How does a small protein hold on to a helical surface where greasy side chains lie among charged and polar ones? This site on YtcD, a putative bacterial HTH-type transcriptional regulator, mixes leucines, valines and phenylalanines with acids, amides and histidines. Covering the nonpolar groups is generally favorable, but a polar group stripped of water needs a new partner.

The target sequence is: MTTGNGTHPDVHEIFEKCIGCKWTLHVLEQIHGGTHRPGQLERTAAGLTTKVLNERLVKLVRFGILEKTSWPEVPPRVEYHLTPFGRRFVEILDQVGRLQEEFGGRRGEMPARSTGE

The starting design, a 93-residue minibinder, is: QLNRKLLKTYFKILRIVIRLANENERSERAVRRAAREEEDFDESEEDEDLLETIIRIVEQQPELPTSADALMELALRILKAFFERLARKRAAQ

Computed backbone of the complex, before any changes:
């Protein structure tokens, strides 16, 4: 009864304070796709500022979705990688998105509207 | 935006199954009580279809899992079944 709540993130809080924020899903998708450095992540979208990116990364690490790794190179190298929990989380989010495509149902009945798009 | 609605539905399911697992309950009564206490559920046909899907799948479990990974997978299975149910209803109309 008590084993699941002591160290696990509160999924309610994850949605409200992390996943529901702008850019969070984008950042997760880029990291899942192999982009791990903050400077590279910043360049993946116009409008994704250094400040917003850092805020998202800090939250994702705090919620246990990402881990931060630093190497003492010159200049220093910092990377963000999915944790095992984070990988499962992203895989689930990806499957949720695929369900939308497969079962967006009503629109599939009107192909003429979507042929140009 | 479209993914946001699906994600809300997924998290609605996940909150219910976590609550049921914490309370060690799987009954239809427990599911409906949990959903009533969630502000995001209403009396719509869609939410009733979702509740029926949750009840069916939860009752099929010999016991509810307690790990986060297993609860996330259970919630995904319920979401998939819910969308399959909706697709079936639309095809029958």
């Amino acid at each position: 009864m008590t084993t699941g709540n002591g160290t696990h993130p509160d999924v309610h809080e994850i949605f409200e304070k992390c996943i529901g924020c702008k850019w969070t899903l984008h950042v997760l998708e880029q990291i899942h796709g192999g982009t791990h450095r903050p400077g590279q992540l910043e360049r993946t979208a116009a409008g994704l500022t250094t400040k917003v990116l850092n805020e998202r990364l800090v939250k994702l690490v705090r919620f246990g979705i990402l881990e931060k790794t630093s190497w003492p190179e010159v200049p220093p190298r910092v990377e963000y990688h999915l944790t095992p929990f984070g990988r499962r989380f992203v895989e689930i989010l990806d499957q949720v998105g695929r369900l939308q495509e497969e079962f967006g149902g009503r629109r599939g009945e009107m192909p003429a509207r979507s042929t140009g798009e | 935006q479209l993914n946001r609605k699906l994600l809300k539905t997924y998290f609605k399911i996940l909150r219910i199954v976590i609550r049921l697992a914490n309370e060690n309950e799987r009954s239809e009564r427990a599911v409906r009580r949990a959903a009533r206490e969630e502000e995001d559920f209403d009396e719509s046909e869609e939410d009733e279809d979702l509740l029926e899907t949750i009840i069916r799948i939860v009752e099929q479990q010999p016991e509810l899992p307690t790990s986060a990974d297993a609860l996330m997978e259970l919630a995904l299975r319920i979401l998939k079944a819910f969308f399959e149910r909706l697709a079936r209803k639309r095809a029958a109309q």

Nothing here is measured: structures and outcomes alike are computed predictions. The binder meets the target mainly through its first and fourth helices. Each trial mutates the best binder so far, called the parent, and is compared with it.

Is predicted binding to the target diminished in the p.Leu2Trp variant?

No; it is predicted to be enhanced, and the variant becomes the parent. In the binder's opening loop, Leu2 only grazes target Gln100. With tryptophan the pose shifts, and the residue lies against target Leu25, Leu28, Glu29, Val90 and Leu93, hydrogen bonding to Asp94 and, through the backbone, to Glu29. An indole offers a broad nonpolar face and a hydrogen bond donor, which plausibly suits this mixed patch.

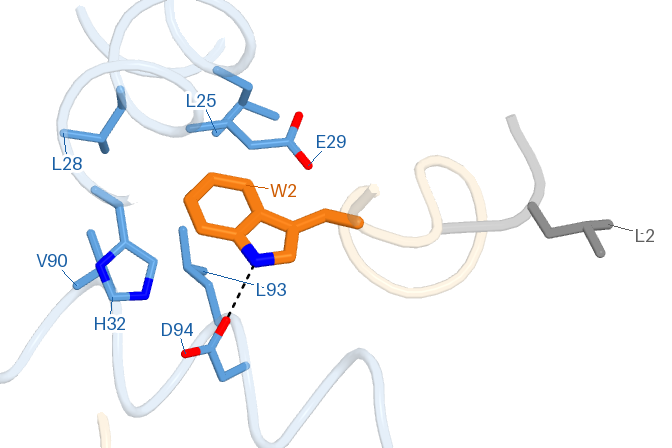
Binder mutation p.Leu2Trp, with the old binder laid onto the new pose, the old side chain gray, the new one orange, and target residues including Leu25, Glu29 and Asp94 blue. Throughout, dashed lines are the polar contacts of just the one model drawn; a bond that most other predictions lack is treated as absent in the text.

Say we engineer p.Leu76Ala into the binder. Gain, loss, or no real change in binding?

A predicted loss, so the parent stays. Leu76, in the binder's fourth helix, rests against target Ile92 and Gln95, whereas alanine only brushes Gln95, Val96 and Leu99. A methyl group is probably too short to fill the space. Binder Met72 also loses target Phe85, and binder Phe83 loses target Gln100.

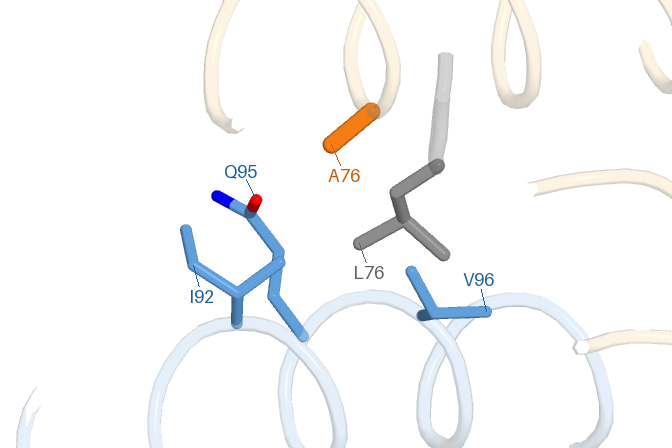
Mutation p.Leu76Ala beside target Ile92, Gln95 and Val96.

What is the verdict on p.Asn22Arg with p.Lys80Arg: a help, a hindrance, or neither for binding?

A help, as modelled, and both are carried forward. In the fourth helix, binder Arg80 keeps the lysine's contact with target Leu99, adds Phe103 and forms a salt bridge with Glu102. In the first helix, binder Asn22 skims target Asp10 and His12, while Arg22 has no consistent partner here. The contacts point toward position 80, but neither mutation is tested alone.

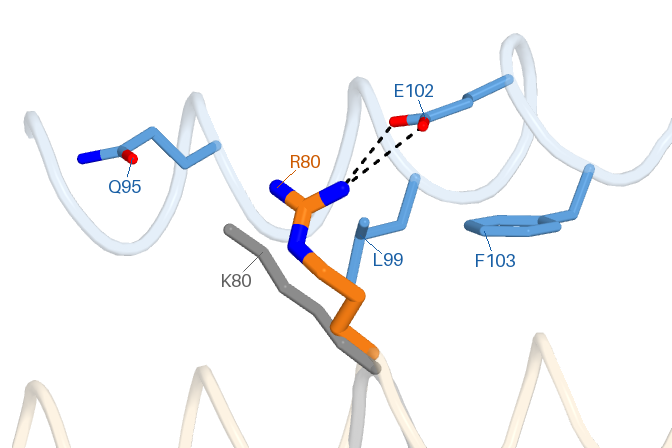
Mutation p.Lys80Arg with target Gln95, Leu99, Glu102 and Phe103.

Is the p.Arg15Asn variant predicted to bind the target more strongly?

No, it is predicted to bind more weakly, and is set aside. In this parent, Arg15 of the first helix has no stable hold on the target, and asparagine merely grazes target His12. Contacts from binder Leu6 to target Gly97 and binder Ala68 to target Phe85 disappear, but those at the mutated position do not explain the decline.

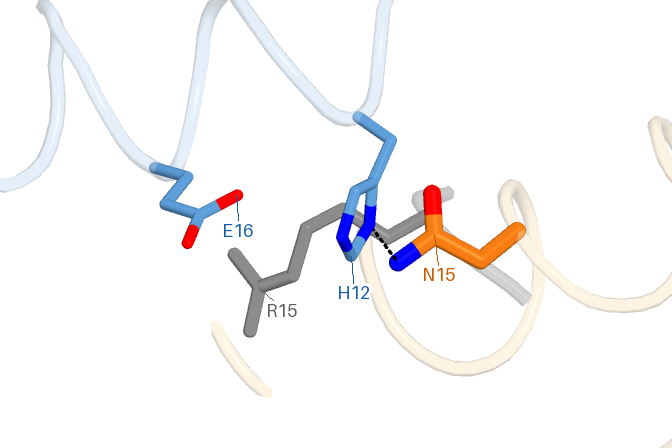
Mutation p.Arg15Asn near target His12 and Glu16.

Would the p.Trp2Lys variant bind the target more weakly than the parent, or more strongly?

Far more weakly, by prediction, so tryptophan stays. The parent's Trp2 covers the patch around target Leu25 and Leu93 and bonds to Glu29 and Asp94; the lysine variant cannot be placed reliably at all. Although lysine could complement those acids, its thin, flexible chain seems a poor substitute for the ring.

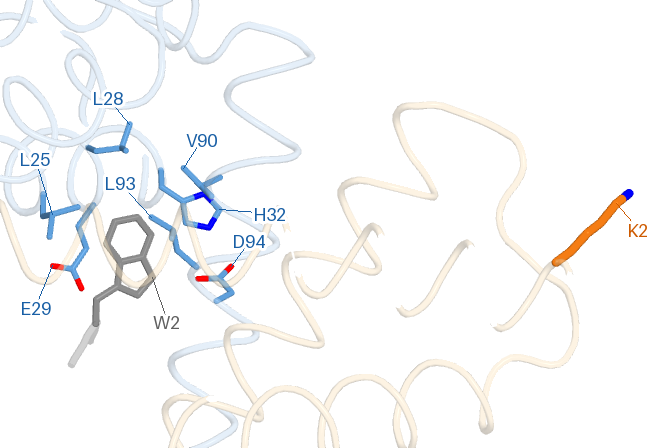
Mutation p.Trp2Lys laid onto the parent's pose, with target Leu25, Glu29, Leu93 and Asp94.

Is predicted binding diminished in the p.Arg90Lys variant?

No, it is computed to be about the same, and the parent is kept. Arg90, late in the binder's fourth helix, makes only glancing contact with target Phe103, and lysine makes none that lasts. The positive charge is preserved, and there is apparently little contact to lose.

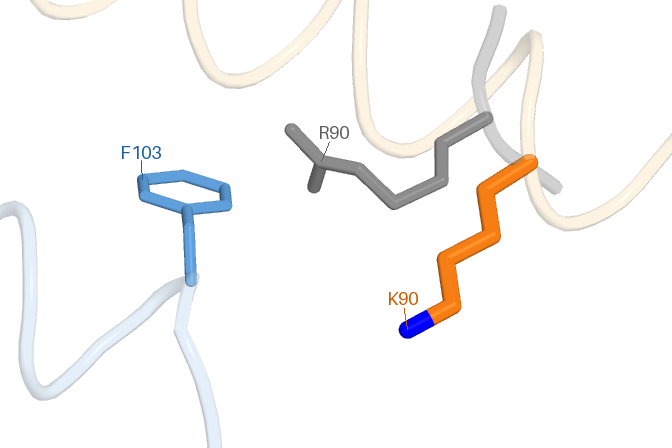
Mutation p.Arg90Lys beside target Phe103.

Say we put p.Ile18Val into the binder. Gain, loss, or no real change in binding?

No real change is predicted, and the mutation is not adopted. Ile18 in the binder's first helix touches target Val11, His12 and Phe15; valine, one carbon smaller, keeps only Val11. A new salt bridge between binder Arg22 and target Asp10 may offset the reduced packing.

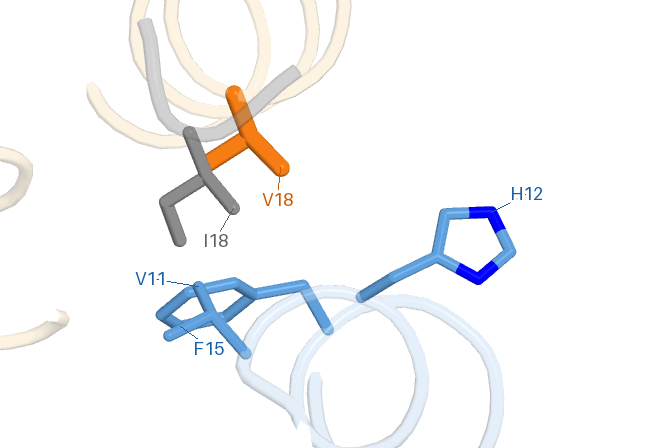
Mutation p.Ile18Val with target Val11, His12 and Phe15.

How should we judge p.Tyr10Leu: a help, a hindrance, or neither for binding?

A large predicted hindrance, so the parent stands. From the binder's first helix, Tyr10 spans target Ile92, Leu93 and Val96. With leucine there is no dependable arrangement of the complex to inspect. Nonpolar character alone seems insufficient, and the ring's reach and flat face may be what matter.

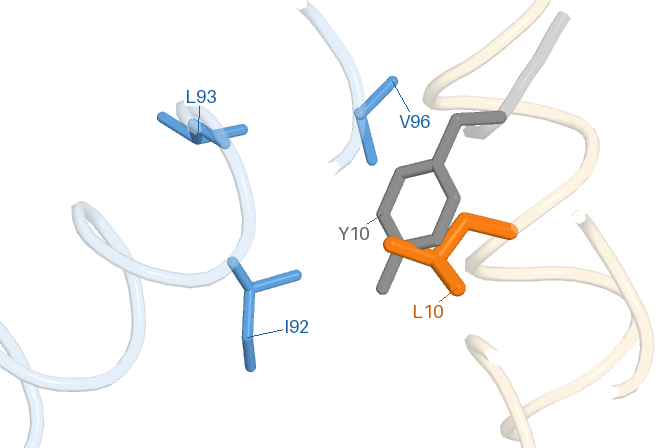
Mutation p.Tyr10Leu with target Ile92, Leu93 and Val96.

Is the p.Gln1Met variant predicted to bind more strongly?

No, its predicted binding is comparable, and glutamine remains. Either residue, at the very tip of the binder, only brushes target Glu29. Methionine's greasier side chain apparently finds nothing more to cover.

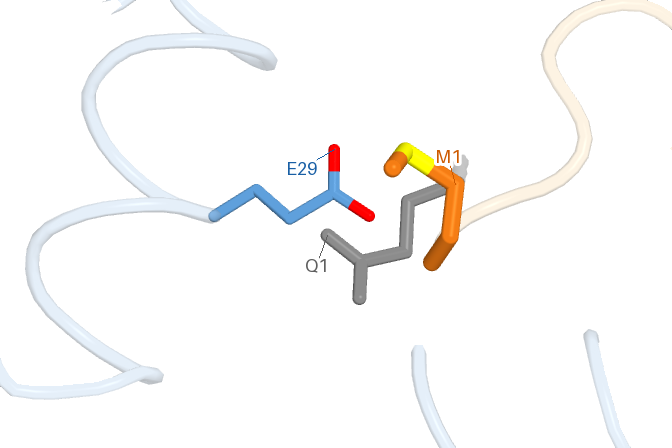
Mutation p.Gln1Met near target Glu29.

Would a variant carrying p.Leu7Phe and p.Ala91Gln bind more weakly than the parent, or more strongly?

More weakly, the prediction suggests, and neither is kept. In the first helix, binder Phe7 retains leucine's contacts with target Leu93 and Val96 and adds Leu25. However, binder Arg4 loses its salt bridge to target Glu29, and binder Tyr10 loses target Leu93. Position 91, in the fourth helix, has no lasting target contact either way. The bulkier ring may displace its neighbors, though the trial cannot separate the mutations.

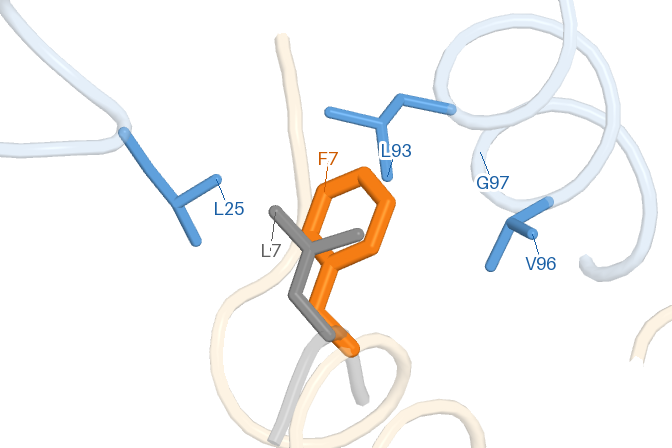
Mutation p.Leu7Phe among target Leu25, Leu93, Val96 and Gly97.

Is predicted binding diminished when p.Asn3Leu is combined with p.Arg15Thr?

Yes, it is predicted to fall sharply, and both are dropped. Asn3 in the binder's opening loop skims target Gln100, and leucine skims Gly97 as well. Binder Thr15 grazes target His12, where arginine has no firm partner. The pose shifts: binder Leu14 gains target Val11, but binder Trp2 loses target Leu28 and Glu29, and binder Asp40 nears the like-charged target Glu16. That rearrangement may be the cost, with neither mutation singled out.

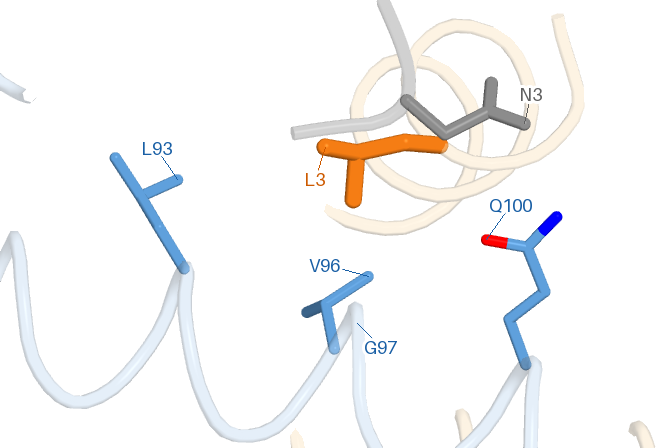
Mutation p.Asn3Leu with target Leu93, Val96, Gly97 and Gln100.

Say we build p.Leu14Ala into the binder. Gain, loss, or no real change in binding?

A predicted gain, and this variant becomes the parent. Both leucine and alanine at this first-helix position touch target Phe15. With alanine, binder Tyr10 and Arg15 reach that ring too, and binder Gln1 gains a backbone hydrogen bond to target Glu29. Binder Leu6 gives up target Gln100, and binder Phe11 gives up target Phe89. The smaller side chain plausibly lets its neighbors close around the target's ring.

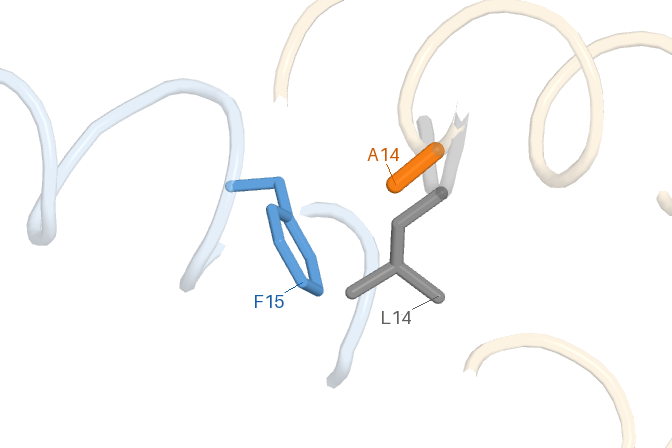
Mutation p.Leu14Ala beside target Phe15.

What is the verdict on p.Phe11Tyr with p.Arg15Lys: a help, a hindrance, or neither for binding?

A large hindrance, as computed, so neither goes forward. Phe11 in the binder's first helix nestles among target Phe15, Ile19, Leu25 and Leu93, but tyrosine keeps only Phe15. Binder Arg15 now lies against target Phe15 and Glu16, while lysine holds neither. The bonds from binder Trp2 and Arg4 to target Glu29 also vanish. A hydroxyl may be unwelcome in that greasy patch, although either mutation could be responsible.

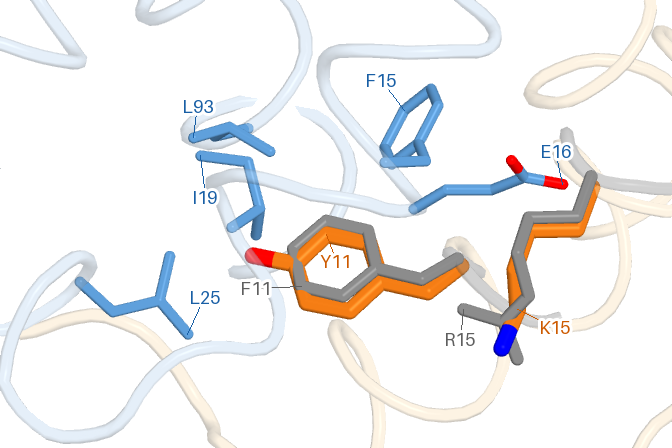
Mutations p.Phe11Tyr and p.Arg15Lys with target Phe15, Glu16, Ile19, Leu25 and Leu93.

Is the p.Tyr10Arg variant predicted to bind more strongly?

No, it is predicted to bind far more weakly, and tyrosine stays. Binder Tyr10 now contacts target Phe15 as well as Ile92, Leu93 and Val96, while the arginine variant has no trustworthy placement. Burying a charge there is probably costly. Together with the leucine result, this suggests a preference for an aromatic ring.

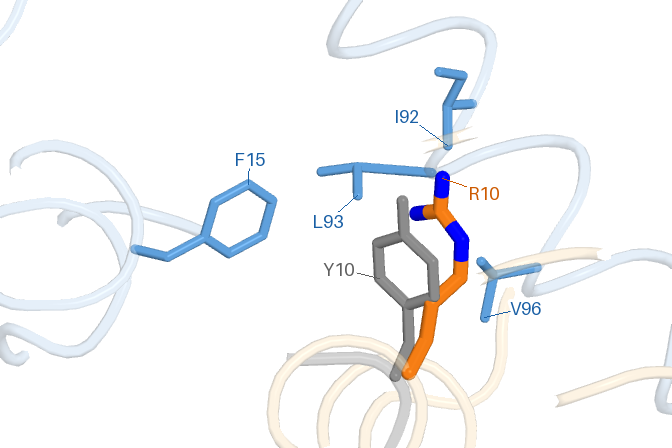
Mutation p.Tyr10Arg laid onto the parent's pose, with target Phe15, Ile92, Leu93 and Val96.

Would the p.Asp69Tyr variant bind more weakly than the parent, or more strongly?

Probably neither; the predictions are roughly equal, and the parent is retained. Both side chains lean on target Arg88 from the binder's fourth helix, so a negative charge seems dispensable here. Binder Gln1 loses its backbone hydrogen bond to target Glu29 without an evident penalty.

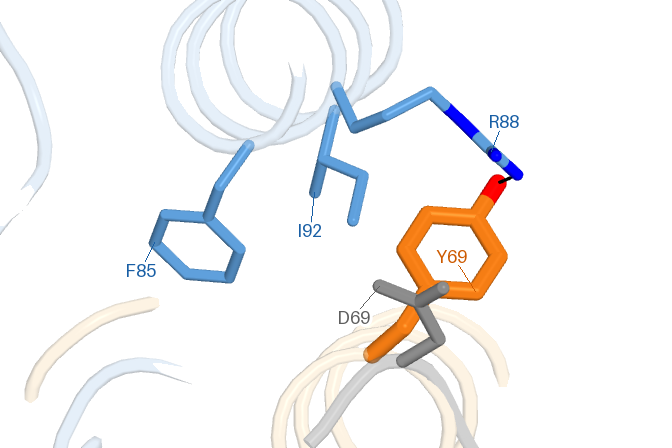
Mutation p.Asp69Tyr near target Phe85, Arg88 and Ile92.

Is predicted binding diminished in the p.Phe83Leu variant?

No, it is modelled as much the same, and the parent is unchanged. Leucine preserves this fourth-helix position's contacts with target Leu99 and Phe103, so a ring appears unnecessary. Binder Asn3 gains packing against target Gln100, and binder Leu6 against target Leu99 and Gln100, with no net benefit.

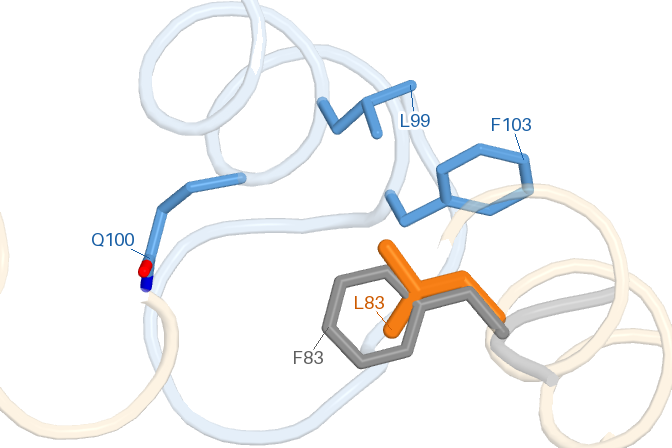
Mutation p.Phe83Leu with target Leu99, Gln100 and Phe103.

Say we introduce p.Gln1Lys. Gain, loss, or no real change in binding?

No real change is expected, so glutamine stays. Binder Gln1 has a backbone hydrogen bond to target Glu29, which lysine only grazes. The added charge forms no salt bridge, perhaps because the chain end is mobile and exposed to water.

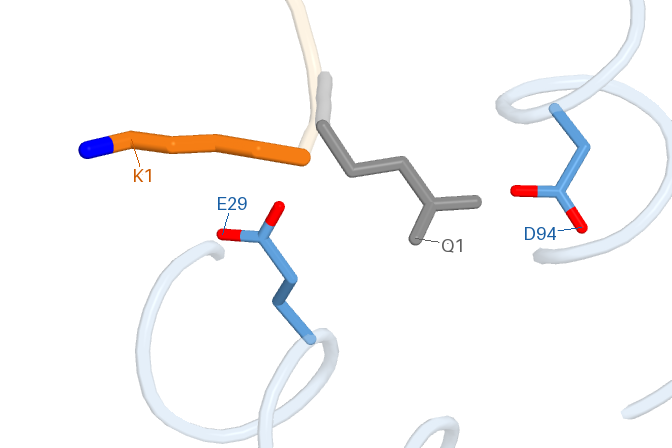
Mutation p.Gln1Lys near target Glu29 and Asp94.

How should we judge p.Trp2Asn: a help, a hindrance, or neither for binding?

A large predicted hindrance, and it is not kept. Asparagine maintains none of tryptophan's contacts with target Leu25, Leu28, Glu29, Val90, Leu93 and Asp94. Binder Gln1 and Arg4 also let go of target Glu29, although binder Leu6 regains target Gln100. Asparagine, like lysine, can donate hydrogen bonds, so the missing feature is probably the broad ring.

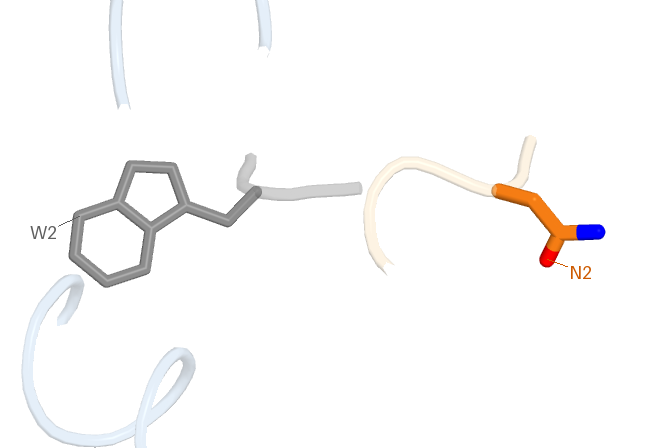
Mutation p.Trp2Asn, with the old binder laid onto the new pose.

Which design ranks best overall?

It is the one carrying p.Leu2Trp, p.Leu14Ala, p.Asn22Arg and p.Lys80Arg. It is predicted to bind far better than the start, and its interface is modelled with confidence.

Its sequence is: QWNRKLLKTYFKIARIVIRLARENERSERAVRRAAREEEDFDESEEDEDLLETIIRIVEQQPELPTSADALMELALRILRAFFERLARKRAAQ

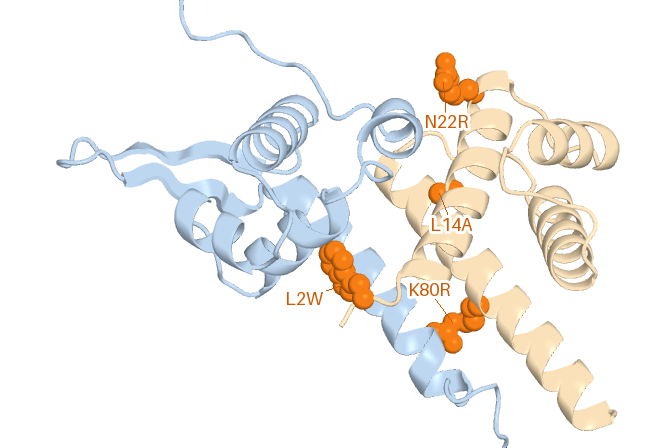
The whole final complex, with the target pale blue, the binder pale orange, and side chains that differ from the start as orange spheres.

What, then, does this target want from a binder?

The predictions favor aromatic anchors near the start of the binder. Tryptophan at position 2 covers the patch around target Leu25 and Leu93 while bonding to its acidic neighbors, and tyrosine at 10 spans target Phe15, Ile92, Leu93 and Val96. Beside them, small alanine is preferred to leucine at 14, and arginine fares best among the residues tried at 15. Keeping binder Leu7 and Phe11 also looks prudent, though that evidence comes from paired mutations.

Along the fourth helix, the predictions favor leucine's nonpolar bulk at 76 and accept either phenylalanine or leucine at 83. Arginines at binder positions 22 and 80 are favored as a pair; in the final complex they bond to target His12 and Glu102, respectively. Binder positions 1, 18, 69 and 90 tolerate the substitutions tried.

The predictions disfavor replacing either anchor ring with an aliphatic, polar or charged chain, trimming position 76 to alanine, and gaining one local contact at the expense of those the anchors and their neighbors already make.